Ribosomal protein L7Ae from Eubacteriales belongs to a family of small RNA-binding proteins. The site considered here spanned its helices and an adjoining strand, where nonpolar side chains lay among lysines and glutamates. The binder was an antibody Fv, with heavy (HC) and light (LC) chains each numbered sequentially. All structures and effects described are unverified predictions from a model, not measurements.

Target sequence: MNQNLKNFYQLLGLSLRAGKLVVGETLCQKAIRMRKAKLVIISEEASPNTLKKFVNMCKYYKTDYVVVGSKEMLGRAVGKGSRTVLAVTDEGLKEALLKQLQNSEMPVRG

Starting Fv: VH: QVQLVQSGAEVKKPGASVKVSCKASGYRFRVSDMNWVRQAPGQGLEWMGWIWPIISLTNYAQKVQGRVTMTADTSTSTAYMDLRSLRSDDTAVYYCARTSLGLRFYGLDVWGQGTTVTVSS VL: DIVMTQTPLSLSVTPGQPASISCKSSQSLLLYNGSNALYWYLQKPGQPPQLLIYKASNRFSGVPDRFSGSGSGTDFTLKISRVEAEDVGIYYCMQQYDEPITFGQGTKVEIK

Here is the predicted structure of the unmutated complex.
Amino acid sequence: MNQNLKNFYQLLGLSLRAGKLVVGETLCQKAIRMRKAKLVIISEEASPNTLKKFVNMCKYYKTDYVVVGSKEMLGRAVGKGSRTVLAVTDEGLKEALLKQLQNSEMPVRG
Amino acid sequence: QVQLVQSGAEVKKPGASVKVSCKASGYRFRVSDMNWVRQAPGQGLEWMGWIWPIISLTNYAQKVQGRVTMTADTSTSTAYMDLRSLRSDDTAVYYCARTSLGLRFYGLDVWGQGTTVTVSS
Amino acid sequence: DIVMTQTPLSLSVTPGQPASISCKSSQSLLLYNGSNALYWYLQKPGQPPQLLIYKASNRFSGVPDRFSGSGSGTDFTLKISRVEAEDVGIYYCMQQYDEPITFGQGTKVEIK
């Protein structure tokens, strides 16, 4: 796993400890509807129904989302068992998380 | 690096169909929207729709609804746009463009080189 | 559909002089977090569009600092402080507030 992805998961753990991360589908849906969710993180292993539901919600409420990681990796990042959906509630942490993901998709140059 | 490479130019007669391909590399193709945008000669940019490959979810612009089919092959990281019942006003350069991470964060940040489709009798 | 209106549609600029392009949307592009779902693109001759400005005012990676974006709600501006020969092309604003994604008509910038 590249360093940017390691940093991404570490920032998720930090976000939880800072009280800026919502865990689980029901609480994330509430956070989106209340416009508290700034970034929704959905596991790549989420069912098609879960993916469609959260994407449609995020588009309607104009909330940013990403699909990344296994259920196990997301759970491990927040010190819990398997997790399908997380929501970041802080704009600064969202920007830091997205920067790590963008950098992980930009191959290292030379 | 992120790269989108499109299929070559096409010349078609009215009533025919065209299928344009867009091969992606350097990013997680399966989880990012792939958009199609066209540009008629001397005209502006017109969004045609997107496909989200992970579940083959699509959204088409109303103007092309019913004539367009967007598909994706995740095993080859290739998106396709099939436009049917071609008319002369479908003459355009067709671009694929990915949606960046976070749907509204960077917008359409990487574009293919474009595919010229000419429809003439 | 959100209509995006650019003015002017054409600019002829002496090298080294500033240029300013207006983009107005038919409805607010302001998101609840205070940012705007407004983007600027440059299409150089013979090339696909390239992203210049995201979220109304943020320069994309590699974009020179002579480009700046401003505005909020329905009124947005792209400024080029000193136009260079490589800046020739057509500039488009784009909204990603709602689907369908829509673009302005384009502003052609030429060197005279």

Each step edited the template, meaning the best design up to that point.

The first step changed HC tyrosine 106 to lysine, and binding was expected to be far weaker than the template's. In CDR-H3, the tyrosine had rested against target Gln102 and hydrogen-bonded to it. The variant could not be placed reliably, so the loss of that pairing was only a plausible cause. The template was retained.

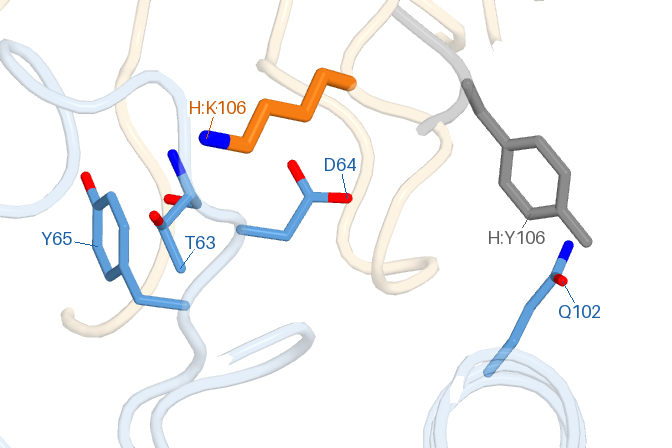
HC tyrosine 106 (gray, old) to lysine (orange, new), overlaid on the earlier pose near target Asp64, Tyr65 and Gln102 (blue). Only one of the repeated predictions is pictured each time, with dashes for its possible hydrogen bonds; the text counts only contacts that most of the models share.

The second step combined HC leucine 103 to aspartate with LC glutamate 99 to leucine. Set against the template, this variant was a far weaker predicted binder and was dropped. HC Leu103 had lain against target Lys59 and Tyr65, while LC Glu99 formed a salt bridge with the same lysine. No dependable pose emerged. Burying a carboxylate and removing an ion pair could each have been costly.

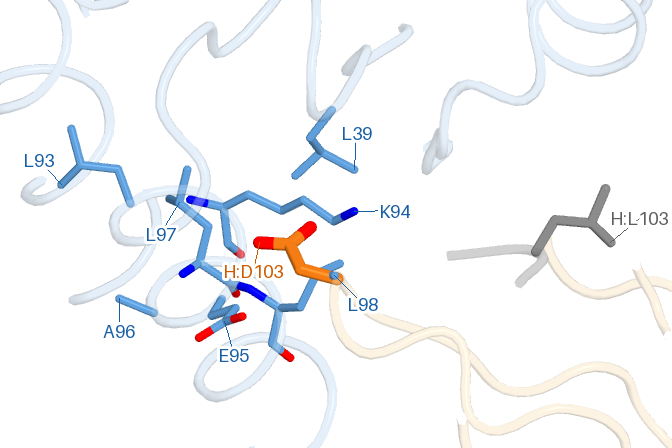
HC leucine 103 to aspartate, overlaid on the earlier pose near target Lys94, Glu95 and Leu98.

With LC tyrosine 32 to proline and LC isoleucine 101 to tyrosine, predicted affinity rose. LC Tyr32, in CDR-L1, had leaned on target Arg35, whereas the proline met target Lys62. LC position 101, in CDR-L3, made no lasting contact in either form. Elsewhere, HC Tyr27 left target Glu105, and LC Lys55 was no longer close to target Lys94. A stiffer loop or reduced repulsion might have helped, but neither edit could be credited alone. Both entered the template.

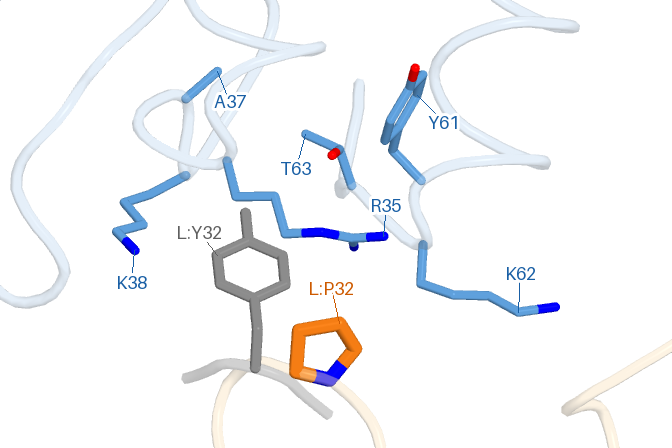
LC tyrosine 32 to proline, with target Arg35, Tyr61 and Lys62.

For HC isoleucine 54 to leucine, binding was expected to be on par with that of the template, which was kept. The CDR-H2 isoleucine had sat against target Leu51; leucine only grazed that residue and target Glu44. The pose shifted, taking HC Arg28 away from target Val67 and Glu105, while HC Asp33 gained a salt bridge to target Arg109. Gains and losses apparently balanced.

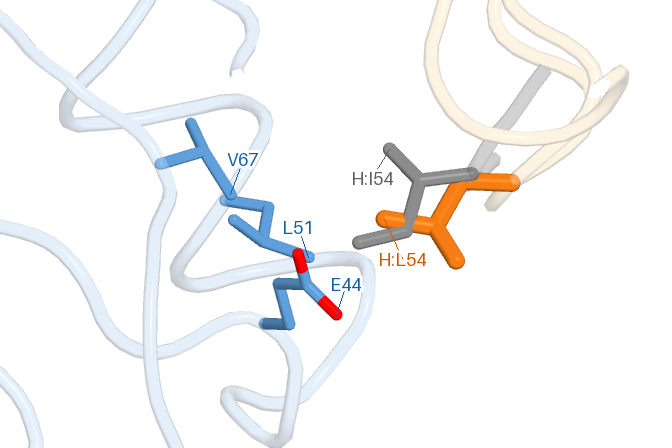
HC isoleucine 54 to leucine, with target Glu44, Leu51 and Val67.

The fifth step applied HC tyrosine 106 to lysine to the template with its edited LC. The variant was a weaker predicted binder and was set aside. Lysine found no steady partner to replace target Gln102, and the Fv moved toward target Arg109, losing the hold of HC Arg28 on target Val67 and Glu105. In this setting, the tyrosine seemed to help fix the orientation.

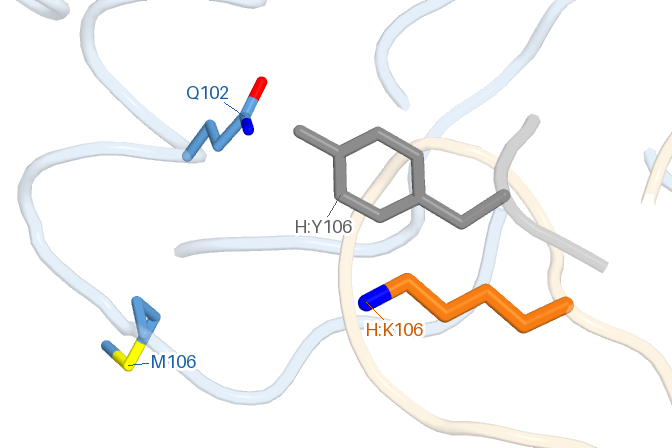
HC tyrosine 106 to lysine, with target Gln102 and Met106.

With HC arginine 28 to leucine and HC tyrosine 106 to serine, modelled affinity fell, and neither edit was kept. The CDR-H1 arginine had paired with target Glu44 and Glu105 and hydrogen-bonded to the backbone of target Val67. A leucine side chain could do none of this and merely brushed Glu105, while the short serine lost target Gln102. Either loss of polar contact could have accounted for the decline.

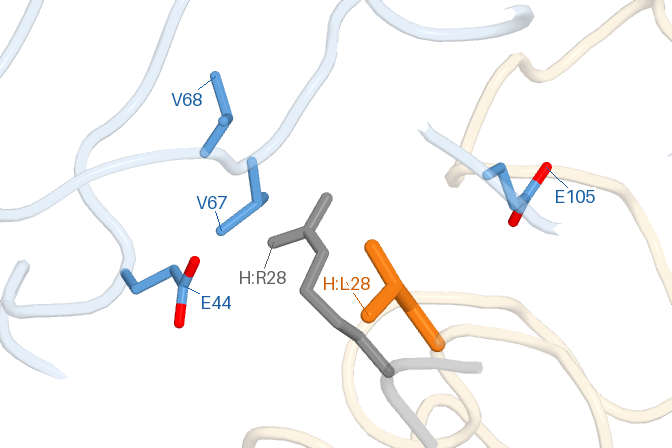
HC arginine 28 to leucine, with target Glu44, Val67 and Glu105.

For HC tryptophan 52 to methionine, expected binding was about equal to the template's, and the tryptophan stayed. Its ring, in CDR-H2, had covered target Leu51, Val55 and Val67. Methionine still reached the valines, and HC Arg30 gained a salt bridge to target Glu44, although LC Lys55 again approached target Lys94. This nonpolar patch did not appear to require an aromatic partner.

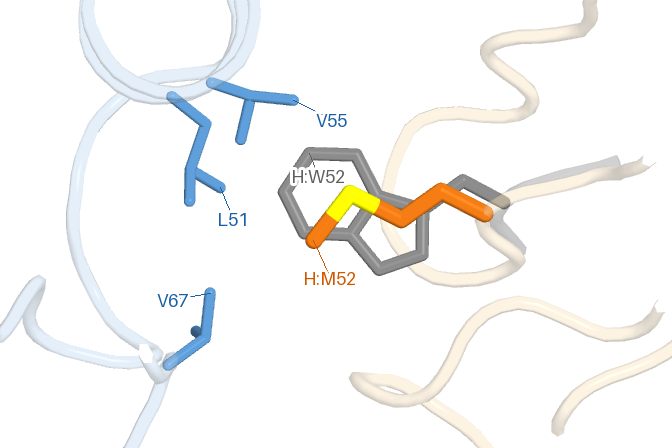
HC tryptophan 52 to methionine, with target Leu51, Val55 and Val67.

The eighth step joined HC leucine 103 to isoleucine with LC serine 61 to arginine, giving a weaker predicted binder that was not retained. In this template, HC Leu103 had nestled against target Tyr65, Val66 and Leu98. Isoleucine left the strand residues and met target Leu98 and Gln102 on the helix. Branching nearer the backbone may have spoiled the fit. LC position 61 had no steady contact before or after, though an indirect effect remained possible.

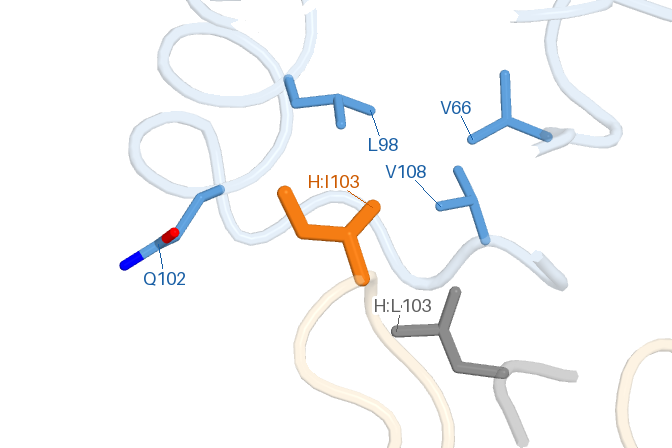
HC leucine 103 to isoleucine near target Val66, Leu98 and Gln102, with the old binder overlaid on the new pose.

With HC leucine 101 to glutamate, computed affinity fell steeply, so the template stood. This CDR-H3 leucine had fitted against target Leu101, Gln102 and Glu105. The variant had no trustworthy pose, but a carboxylate there would presumably have shed water beside a nonpolar side chain while facing another negative charge.

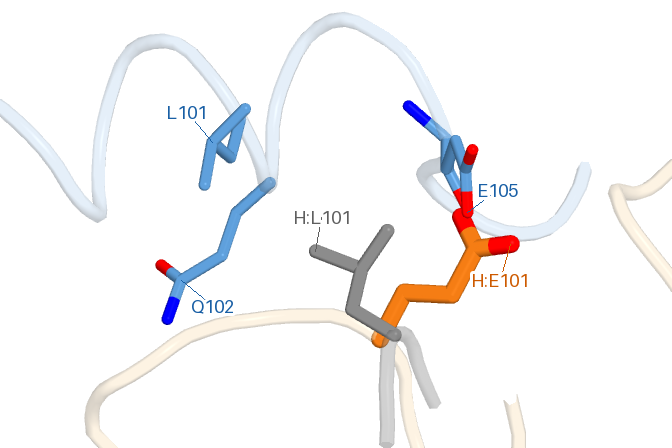
HC leucine 101 to glutamate, overlaid on the earlier pose near target Leu101, Gln102 and Glu105.

For HC leucine 103 to tryptophan with HC phenylalanine 105 to threonine, binding was expected to be far weaker than the template's, and both edits were discarded. Tryptophan lay along target Leu98, Leu101 and Gln102, having left the strand as isoleucine had. The Fv shifted, and HC Arg28 lost its bonds to target Glu44, Val67 and Glu105. Neither residue at HC position 105 held a steady contact. Excess bulk at HC position 103 was a likely cause, though it was not isolated.

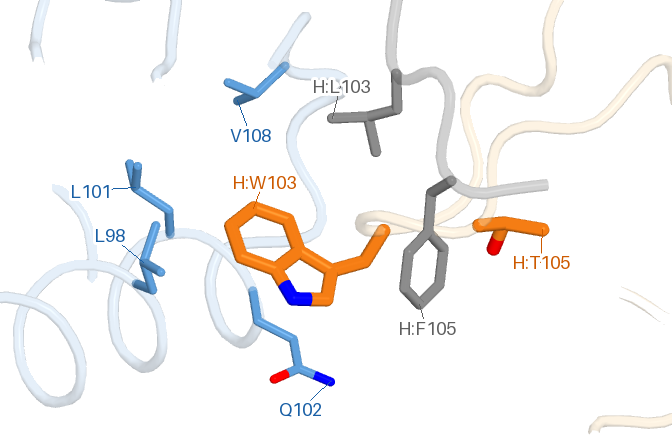
HC leucine 103 to tryptophan and phenylalanine 105 to threonine near target Leu98, Leu101 and Gln102, with the old binder overlaid on the new pose.

The HC leucine 101 to histidine variant, set against the template, was a far weaker predicted binder and was rejected. Histidine gave up the leucine's seat on the helix and only skimmed target Tyr65, Arg109 and Gly110. In the altered pose, HC Arg28 and Val31 both lost target Val67. Together with the glutamate result, this suggested that the seat suited an aliphatic side chain better than a polar one.

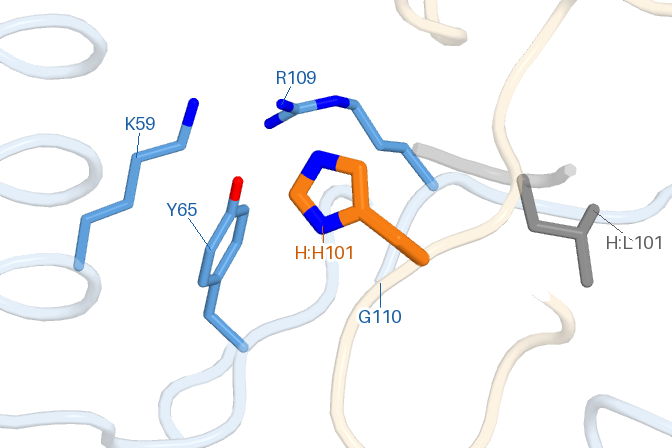
HC leucine 101 to histidine near target Tyr65, Arg109 and Gly110, with the old binder overlaid on the new pose.

With HC valine 31 to tryptophan and LC tyrosine 97 to tryptophan, predicted affinity dropped sharply, leaving the template unchanged. The small CDR-H1 valine had tucked against target Glu44 and Val67. The CDR-L3 tyrosine had flanked target Lys62 and hydrogen-bonded to it through its own backbone. Larger rings might have crowded either spot, but no reliable pose was available to show it.

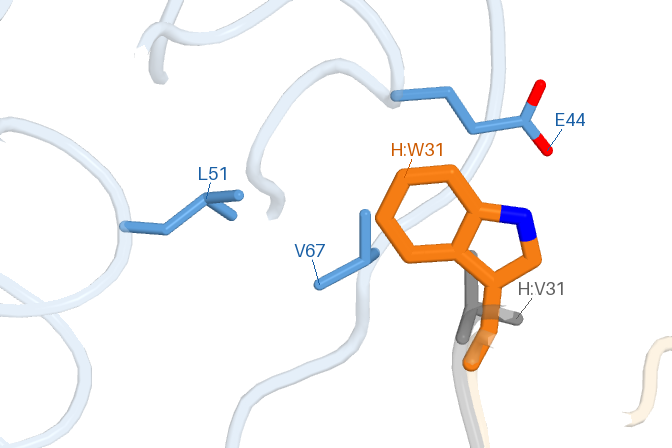
HC valine 31 to tryptophan, with target Glu44, Leu51 and Val67.

For HC phenylalanine 105 to glutamine with LC tyrosine 97 to glutamate, expected binding was far below the template's, and the pair was dropped. The phenylalanine had lacked a steady partner, whereas the tyrosine had supported target Lys62. Although glutamate might seem a match for lysine, the variant could not be positioned with confidence. Lost packing against the lysine's hydrocarbon stem, or a disturbed CDR-H3, could have been responsible.

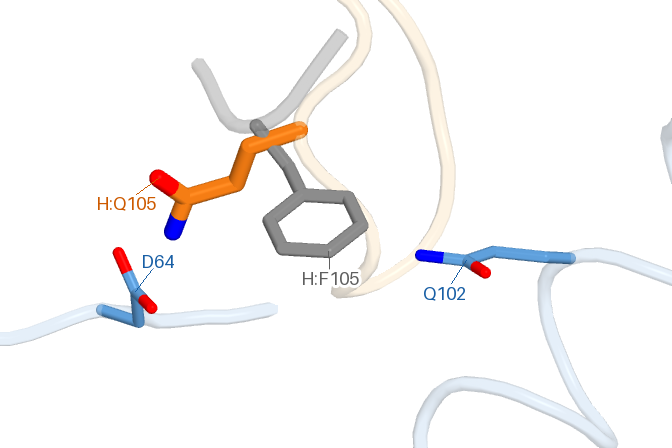
HC phenylalanine 105 to glutamine, overlaid on the earlier pose near target Asp64 and Gln102.

The fourteenth step paired HC tryptophan 52 to leucine with HC phenylalanine 105 to tryptophan. This variant was a stronger predicted binder and became the template. HC Leu52 kept only a light touch on target Val55, while HC Trp105 reached target Lys94, which the phenylalanine had not engaged. HC Arg30 paired with target Glu44, as it had in the methionine variant. The indole's longer reach and that salt bridge may both have contributed.

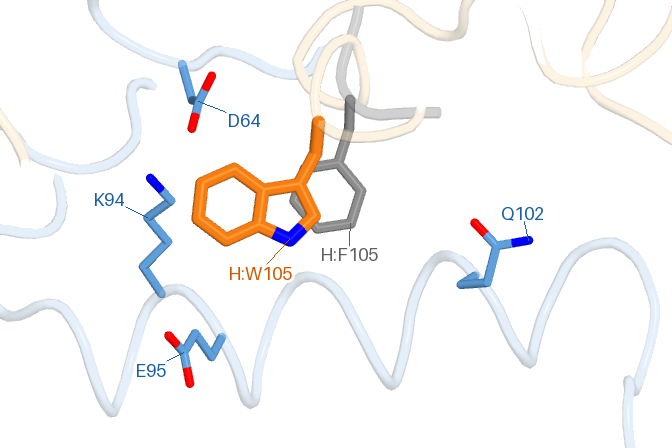
HC phenylalanine 105 to tryptophan, with target Lys94, Glu95 and Gln102.

With HC tyrosine 106 to lysine made on this template, predicted affinity rose, and the edit was kept. Here the tyrosine had touched target Gln102 without its former hydrogen bond, and lysine scarcely reached that residue. HC Arg104 gained a backbone hydrogen bond to target Asp64 and settled against target Lys62 despite their like charges, while HC Arg28 lost target Glu44. The lysine's own contacts did not explain the gain. Possibly the tyrosine mattered less beside HC Trp105, so that an edit that had twice been harmful now let the loop adjust favorably.

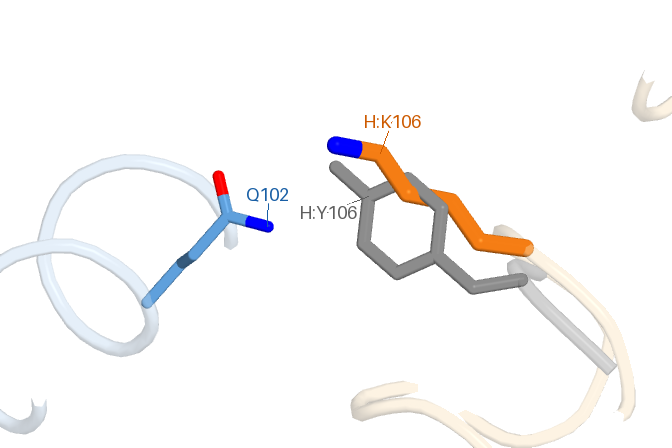
HC tyrosine 106 to lysine, with target Gln102.

This variant was the best overall and was predicted to bind far better than the start. It carried HC Leu52, Trp105 and Lys106 together with LC Pro32 and Tyr101.

Final Fv: VH: QVQLVQSGAEVKKPGASVKVSCKASGYRFRVSDMNWVRQAPGQGLEWMGWILPIISLTNYAQKVQGRVTMTADTSTSTAYMDLRSLRSDDTAVYYCARTSLGLRWKGLDVWGQGTTVTVSS VL: DIVMTQTPLSLSVTPGQPASISCKSSQSLLLPNGSNALYWYLQKPGQPPQLLIYKASNRFSGVPDRFSGSGSGTDFTLKISRVEAEDVGIYYCMQQYDEPYTFGQGTKVEIK

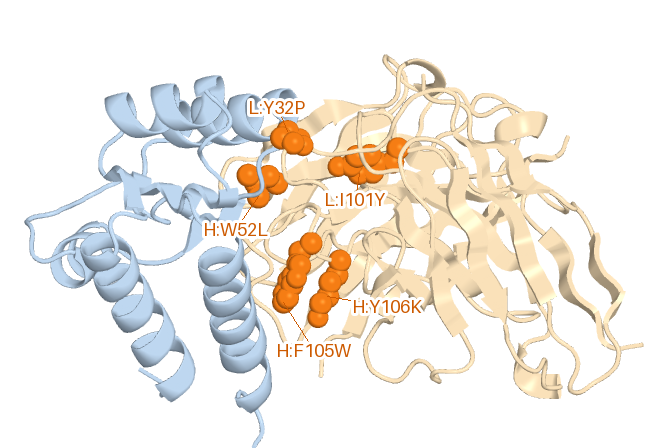
The final complex, with the target pale blue, the binder pale orange and side chains that differ from the start as orange spheres.

Taken together, the predictions favored a nonpolar center bordered by complementary charges. Leucine was preferred at HC position 101, against target Leu101 and Gln102, and at HC position 103, against target Tyr65. Aliphatic CDR-H2 residues sufficed to cover target Leu51 and Val55, with latitude at HC positions 52 and 54. HC Trp105, introduced alongside HC Leu52, ultimately lay on target Leu98 and hydrogen-bonded to target Glu95. Around this center, HC Arg28, Arg30 and Arg98 answered target Glu44 and Glu105. HC Asp33 and LC Glu99 paired with target Lys59, and LC Asp98 and Tyr97 held target Lys62.

The clearest thing to avoid was a charged or polar residue at HC position 101. On the less certain evidence of paired edits, the predictions also disfavored changing the shape or charge of HC Leu103, removing HC Arg28, enlarging HC Val31 or replacing LC Tyr97. HC position 106 depended on its surroundings: tyrosine was favored while it hydrogen-bonded to target Gln102, and lysine only once HC Leu52 and Trp105 were in place.